Substitutions in a nanobody directed at a UVR domain-containing protein

A glutamate lay among the hydrophobic side chains of a helical surface on the target, a UVR domain-containing protein from Verrucomicrobiota, and the starting nanobody met it with three polar groups. All structures and outcomes described here were computed, and none was tested by experiment.

The target sequence, possibly one domain of the protein, was: MKSAYELAMERLQKGSPSVVLTAEQKAQLAEVDSSFNAKIAERKIFLSDQIKKAAASGKFDEVESLEKQLAADVRRLEEDCENKKENLRASWSTEN

The starting nanobody was: QVQLQESGGGLVQAGGSLRLSCAASGRTSELLRMGWFRQAPGTEREFVAAINLLIDATYYADSVKGRFTISIDKAKNTVYLQMNSLKPEDTAVYYCAATGEFGGIFSYDYWGQGTQVTVSS

Predicted complex (target, then binder):
Amino acid sequence: MKSAYELAMERLQKGSPSVVLTAEQKAQLAEVDSSFNAKIAERKIFLSDQIKKAAASGKFDEVESLEKQLAADVRRLEEDCENKKENLRASWSTEN
Amino acid sequence: QVQLQESGGGLVQAGGSLRLSCAASGRTSELLRMGWFRQAPGTEREFVAAINLLIDATYYADSVKGRFTISIDKAKNTVYLQMNSLKPEDTAVYYCAATGEFGGIFSYDYWGQGTQVTVSS
Repeated sequence: MKSAYELAMERLQKGSPSVVLTAEQKAQLAEVDSSFNAKIAERKIFLSDQIKKAAASGKFDEVESLEKQLAADVRRLEEDCENKKENLRASWSTEN
Repeated sequence: QVQLQESGGGLVQAGGSLRLSCAASGRTSELLRMGWFRQAPGTEREFVAAINLLIDATYYADSVKGRFTISIDKAKNTVYLQMNSLKPEDTAVYYCAATGEFGGIFSYDYWGQGTQVTVSS
């Protein structure tokens, strides 16, 4: 279930020039979201395993580095997702 | 920005249990980690436990591993510290802490006012 922030941002993005998206257009945007959500989940799982091992061994400097890497990776993937969706929307306007 | 309020402290006999709560309010959506520290008179404040809010990974000081459990209720923005098998050396003021930046495992931007835990022998 999306957070209130994510729902608000989603409504803002629906303010594009197109009033109504086709079923195919909605499906294409959803596929992009699903692809990037899967990439984010994989990154979280991979880094979570490394972070938990480092913490159990008392290597808190390593935990710090891995936490910074996790935050940066998630932020980058979220940006890439939004960029890909924006490019997709732009391609529909060019076809008109 | 963020306000933290601890509760649940008190007096308990050795071997007993206590559950601390820390309710966060304000701009809580930006928080990345929450944790607990403690300080006994005449000692330095020491790390007890923390939880990474992105992945729910938990971190514990060696002195409390196996006895204490940190958890979170994200709907209530409340972190808990379940303290079992309490010892007199666990006696301290316990502080809740939170941060919106991963600067270091012991680096936190926001602090509560503390709650007293006293473990009698």

Residues were numbered sequentially along each chain, not by an antibody scheme. The glutamate, target Glu67, formed a salt bridge with Arg33 of CDR1 and hydrogen bonds with Asn52 and Tyr59 of CDR2. Leu54, Ile55 and Ala57 of CDR2, and Phe102 and Ile105 of CDR3, rested against the surrounding helical surface. Each design was compared with its parent, the best sequence up to that point.

The substitution L54D reduced predicted binding. Binder Leu54 had lain against target Leu70 and Ala71, whereas the aspartate variant could not be placed reliably on the target. A carboxylate is costly to strip of water, and these nonpolar residues probably offered nothing in return.

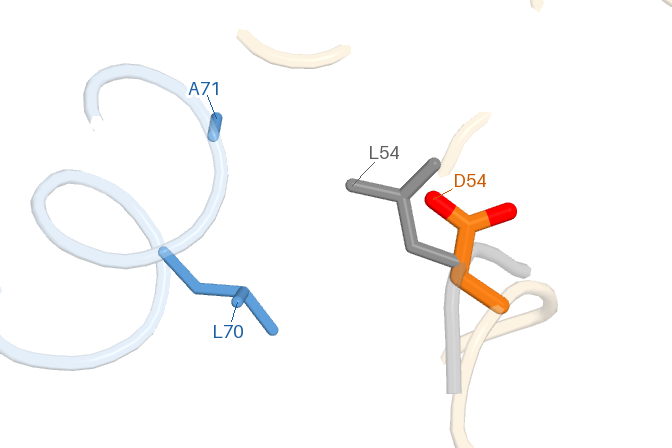
L54D near target Leu70 and Ala71, with the old side chain in gray, the new one in orange and target residues in blue. In every panel, a dashed line is a polar contact in that particular model; some don't hold up in repeat predictions, and the text doesn't count them.

Combining Y59W with G104L gave a design that underperformed badly in silico. Besides bonding to Glu67, binder Tyr59 had covered target Ile51, Ala55 and Val63, while Gly104 in CDR3 had only grazed target Glu64. No dependable complex emerged. Both replacements added bulk and tryptophan lacks the hydroxyl, so either could have been responsible.

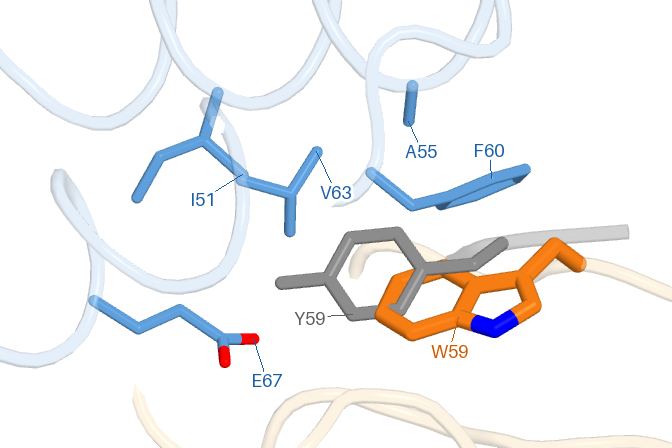
Y59W with target Ile51, Ala55, Phe60, Val63 and Glu67.

With R33K and I55L together, computed binding went down sharply. Binder Arg33 had paired with Glu67, and Ile55 had contacted target Lys44, Ser48, Ile51 and Leu70. The variant's position on the target was uncertain. Charge and hydrophobicity were conserved, which suggested that side-chain shape mattered at one or both positions.

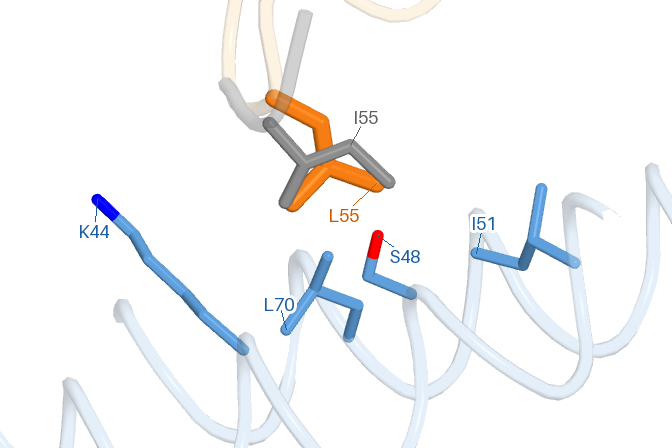
I55L with target Lys44, Ser48, Ile51 and Leu70.

The A57V design outperformed the starting sequence in silico and became the parent. Valine, like alanine, lay against target Lys52, and its two extra methyl groups may have fitted the aliphatic part of the lysine more closely. It gained no new partner, however, and binder Tyr59 stopped packing against Glu67 while keeping its hydrogen bond, so the contacts alone did not explain the gain.

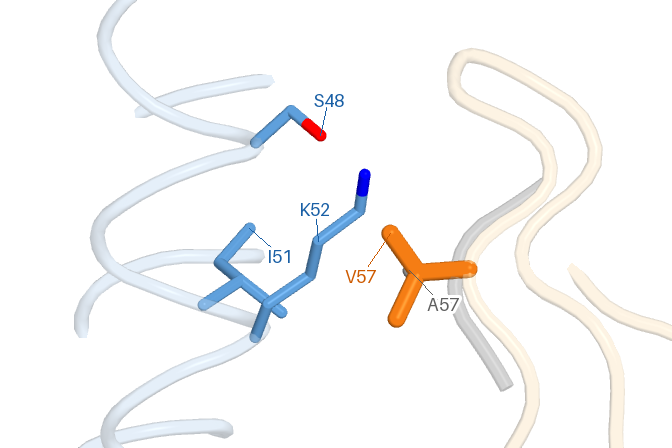
A57V with target Ser48, Ile51 and Lys52.

Y59V, made on this new parent, was expected to reduce affinity. The tyrosine had spanned target Ile51, Ala55 and Val63 and hydrogen-bonded to Glu67, but valine held no consistent contact with the target. Hydrophobicity was apparently insufficient without the reach of the ring and its hydroxyl.

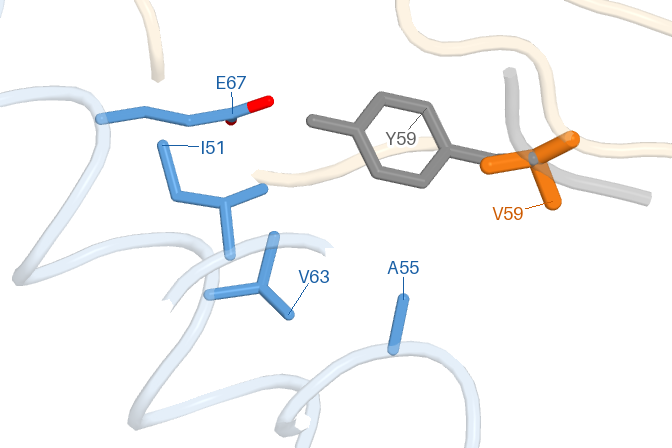
Y59V with target Ile51, Ala55, Val63 and Glu67.

A design carrying R33K and F102S scored below the parent. Lysine preserved the salt bridge to Glu67. Binder Phe102 had rested on target Glu67 and Ala71, whereas serine touched Lys68 instead. Loss of the aromatic surface was a plausible cause, although lysine also offers fewer hydrogen-bond donors than arginine, and the two effects were not separated.

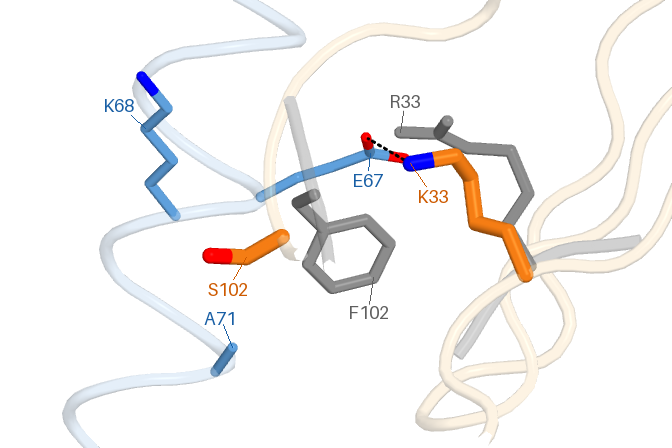
F102S and R33K with target Glu67, Lys68 and Ala71.

Predicted binding was improved by L54M, which was carried forward alongside A57V. In the parent, binder Leu54 had contacted only target Leu70. Methionine kept that contact and extended to Val74, one helical turn further on. Its longer, flexible side chain probably let it cover more of this hydrophobic patch.

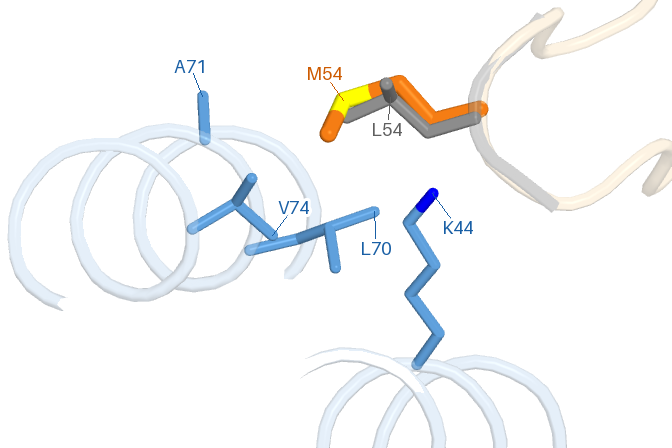
L54M with target Lys44, Leu70, Ala71 and Val74.

The CDR3 pair I105F and F106Y was expected to enhance affinity, and both substitutions entered the parent. Binder Ile105 had touched only target Phe60, whereas phenylalanine also reached Val63 and its backbone formed a hydrogen bond with Glu64. Residue 106 went from having no stable contact to brushing Phe60. Elsewhere in the binder, Tyr59 gained contact with Phe60 and Phe102 with Lys68. The contacts pointed to the new ring at 105 filling a hydrophobic patch, but neither substitution was tried alone.

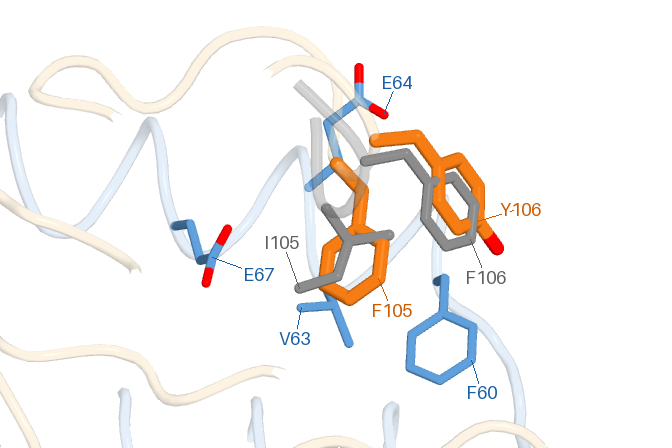
I105F and F106Y with target Phe60, Val63, Glu64 and Glu67.

When V57Q was paired with Y59F, the design scored far below the parent. Glutamine still lay against target Lys52. Phenylalanine retained the contacts with target Ile51, Ala55, Phe60 and Val63 but lost both the packing and the hydrogen bond at Glu67. Binder Phe105 also lost its backbone bond to Glu64, though Met54 gained target Ala71. The missing hydroxyl was a likely cause, but the more polar residue at 57 may have contributed.

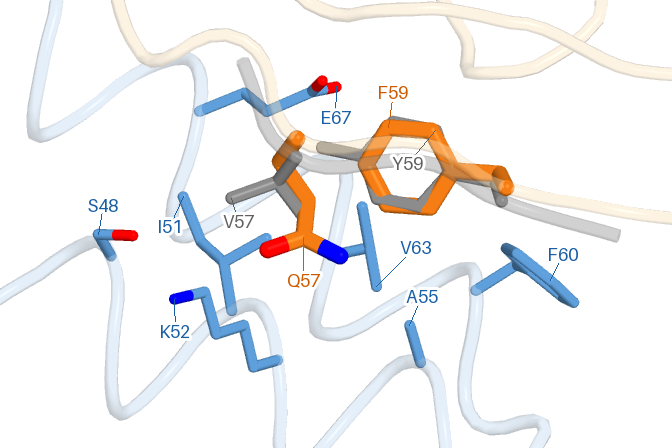
Y59F and V57Q with target residues including Ile51, Lys52, Phe60, Val63 and Glu67.

M54G with V57S greatly reduced predicted binding. The pair removed the CDR2 side chains that had covered target Leu70, Val74 and Lys52, and no reliable binding mode was found. Lost nonpolar surface and a more flexible loop were both possible explanations.

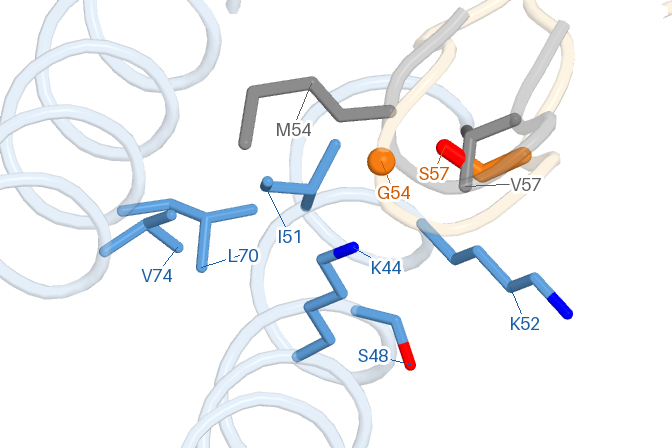
M54G and V57S with target residues including Lys52, Leu70 and Val74.

Computed binding went down steeply for Y59D with F105P, and the model could not settle on a complex. Aspartate would bring a negative charge toward target Glu67, where tyrosine had supplied a hydrogen bond and a broad ring. Proline would remove the ring that covered target Phe60 and Val63, and it lacks the amide hydrogen that the backbone bond to Glu64 may have required. Either change might have sufficed.

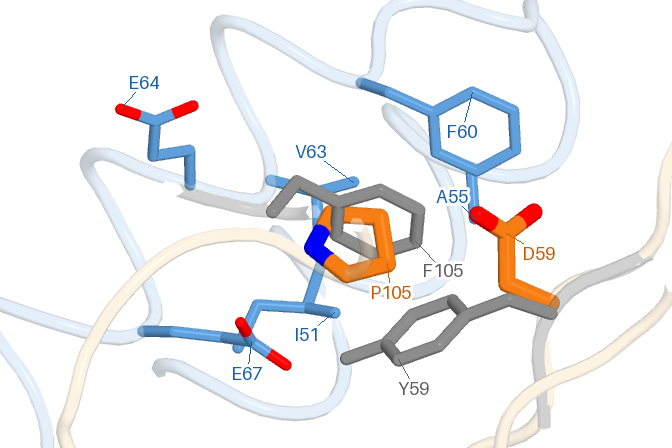
Y59D and F105P, laid onto the parent's pose, with target residues including Phe60, Val63, Glu64 and Glu67.

The design combining N52S and F102V underperformed the parent by a wide margin in silico. Binder Asn52 had hydrogen-bonded to Glu67, which the shorter serine scarcely reached. Valine kept all of Phe102's partners, target Glu67, Lys68 and Ala71. Binder Met54 lost Val74 and Tyr59 no longer packed against Glu67, while Ile55 regained target Ile51. The broken hydrogen bond was the clearest change, though the smaller side chain at 102 could also have mattered.

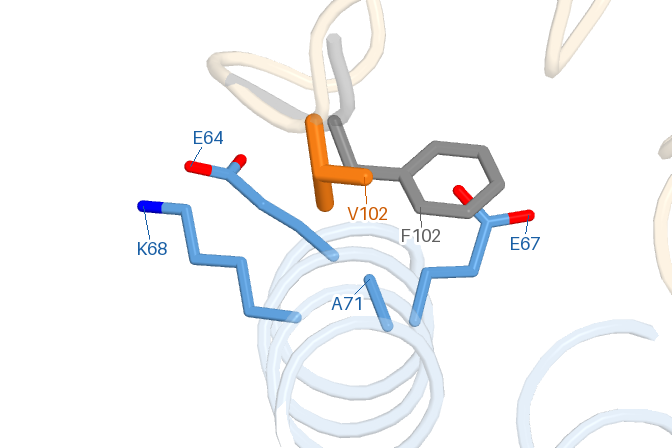
F102V with target Glu64, Glu67, Lys68 and Ala71.

On its own, M54T was expected to reduce affinity substantially. Threonine kept target Leu70 and touched Lys44, but gave up the methionine's contact with Val74. A short, partly polar side chain seemed poorly suited to this patch, in keeping with the aspartate and glycine variants.

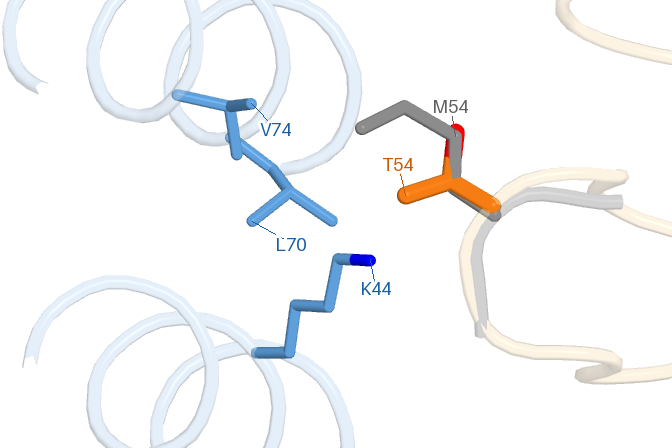
M54T with target Lys44, Leu70 and Val74.

The reversion M54L scored below the parent. Leucine contacted target Leu70 and Ala71 in place of Leu70 and Val74. The loss was smaller than with threonine, suggesting that hydrophobic bulk supplied part of the benefit at this position and the reach of methionine the rest.

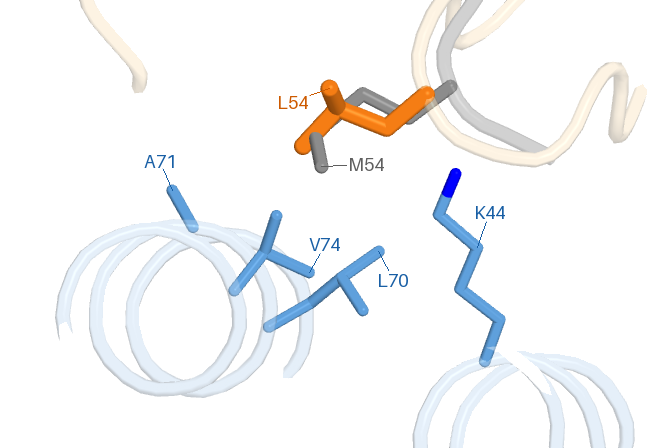
M54L with target Lys44, Leu70, Ala71 and Val74.

Predicted binding was much reduced by V57I together with G103S. Isoleucine added target Ser48 and Ile51 to the Lys52 contact, and serine, like the CDR3 glycine it replaced, only skimmed target Glu64 and Lys68. Binder Phe102 gained a backbone hydrogen bond to Lys68 and lost Ala71. The contacts did not account for so large a decline; crowding at 57 or strain on losing the glycine were both conceivable.

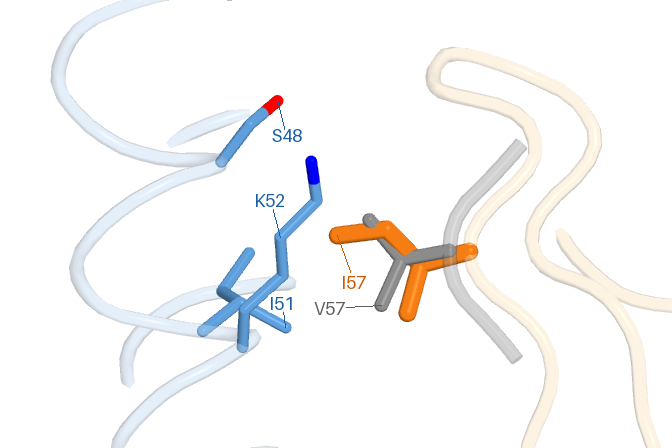
V57I with target Ser48, Ile51 and Lys52.

For N52L with G104N, computed binding fell heavily. Leucine lay against target Glu67 but could not replace the asparagine's hydrogen bond, and binder Tyr59 lost its packing on that residue. Asparagine at 104 remained, like glycine, at the fringe of target Glu64. Covering a carboxylate with a nonpolar group was probably unfavorable, although the glycine may also have been needed for the shape of the loop.

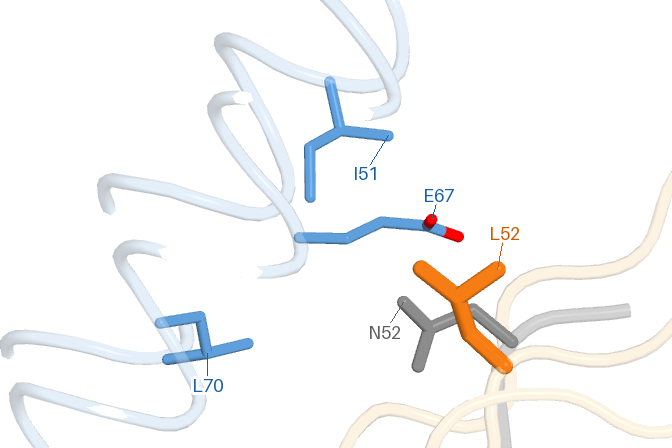
N52L with target Ile51, Glu67 and Leu70.

The best design overall carried L54M, A57V, I105F and F106Y. It scored far above the starting nanobody, and its interface was predicted with confidence.

Its sequence was: QVQLQESGGGLVQAGGSLRLSCAASGRTSELLRMGWFRQAPGTEREFVAAINLMIDVTYYADSVKGRFTISIDKAKNTVYLQMNSLKPEDTAVYYCAATGEFGGFYSYDYWGQGTQVTVSS

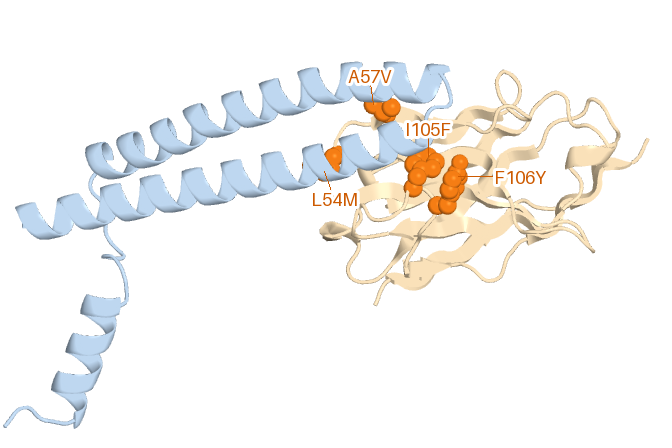
The final complex, with the target in pale blue, the binder in pale orange and the side chains that differ from the start as orange spheres.

Taken together, the predictions favored a binder that kept polar partners around target Glu67 and covered the neighboring surface with well-fitted nonpolar side chains. Binder Arg33, Asn52 and Tyr59 served the glutamate, with the tyrosine ring also spanning target Ile51, Ala55, Phe60 and Val63. Every design that altered one of these three scored lower, although only Y59V did so in isolation. Around this center, the models preferred a long hydrophobic residue at binder position 54 to reach Leu70 and Val74, and valine at 57 against Lys52. The best design also retained Ile55 against Lys44, Ser48 and Leu70 and Phe102 against Glu67, Lys68 and Ala71, and it placed Phe105, introduced with Tyr106, on Phe60 and Val63. The predictions argued against short or charged residues at 54, against losing the ring or hydroxyl at 59, and against removing hydrogen bonds to Glu67. Less certainly, since they were changed only alongside other residues, the glycines at 103 and 104 appeared best left in place.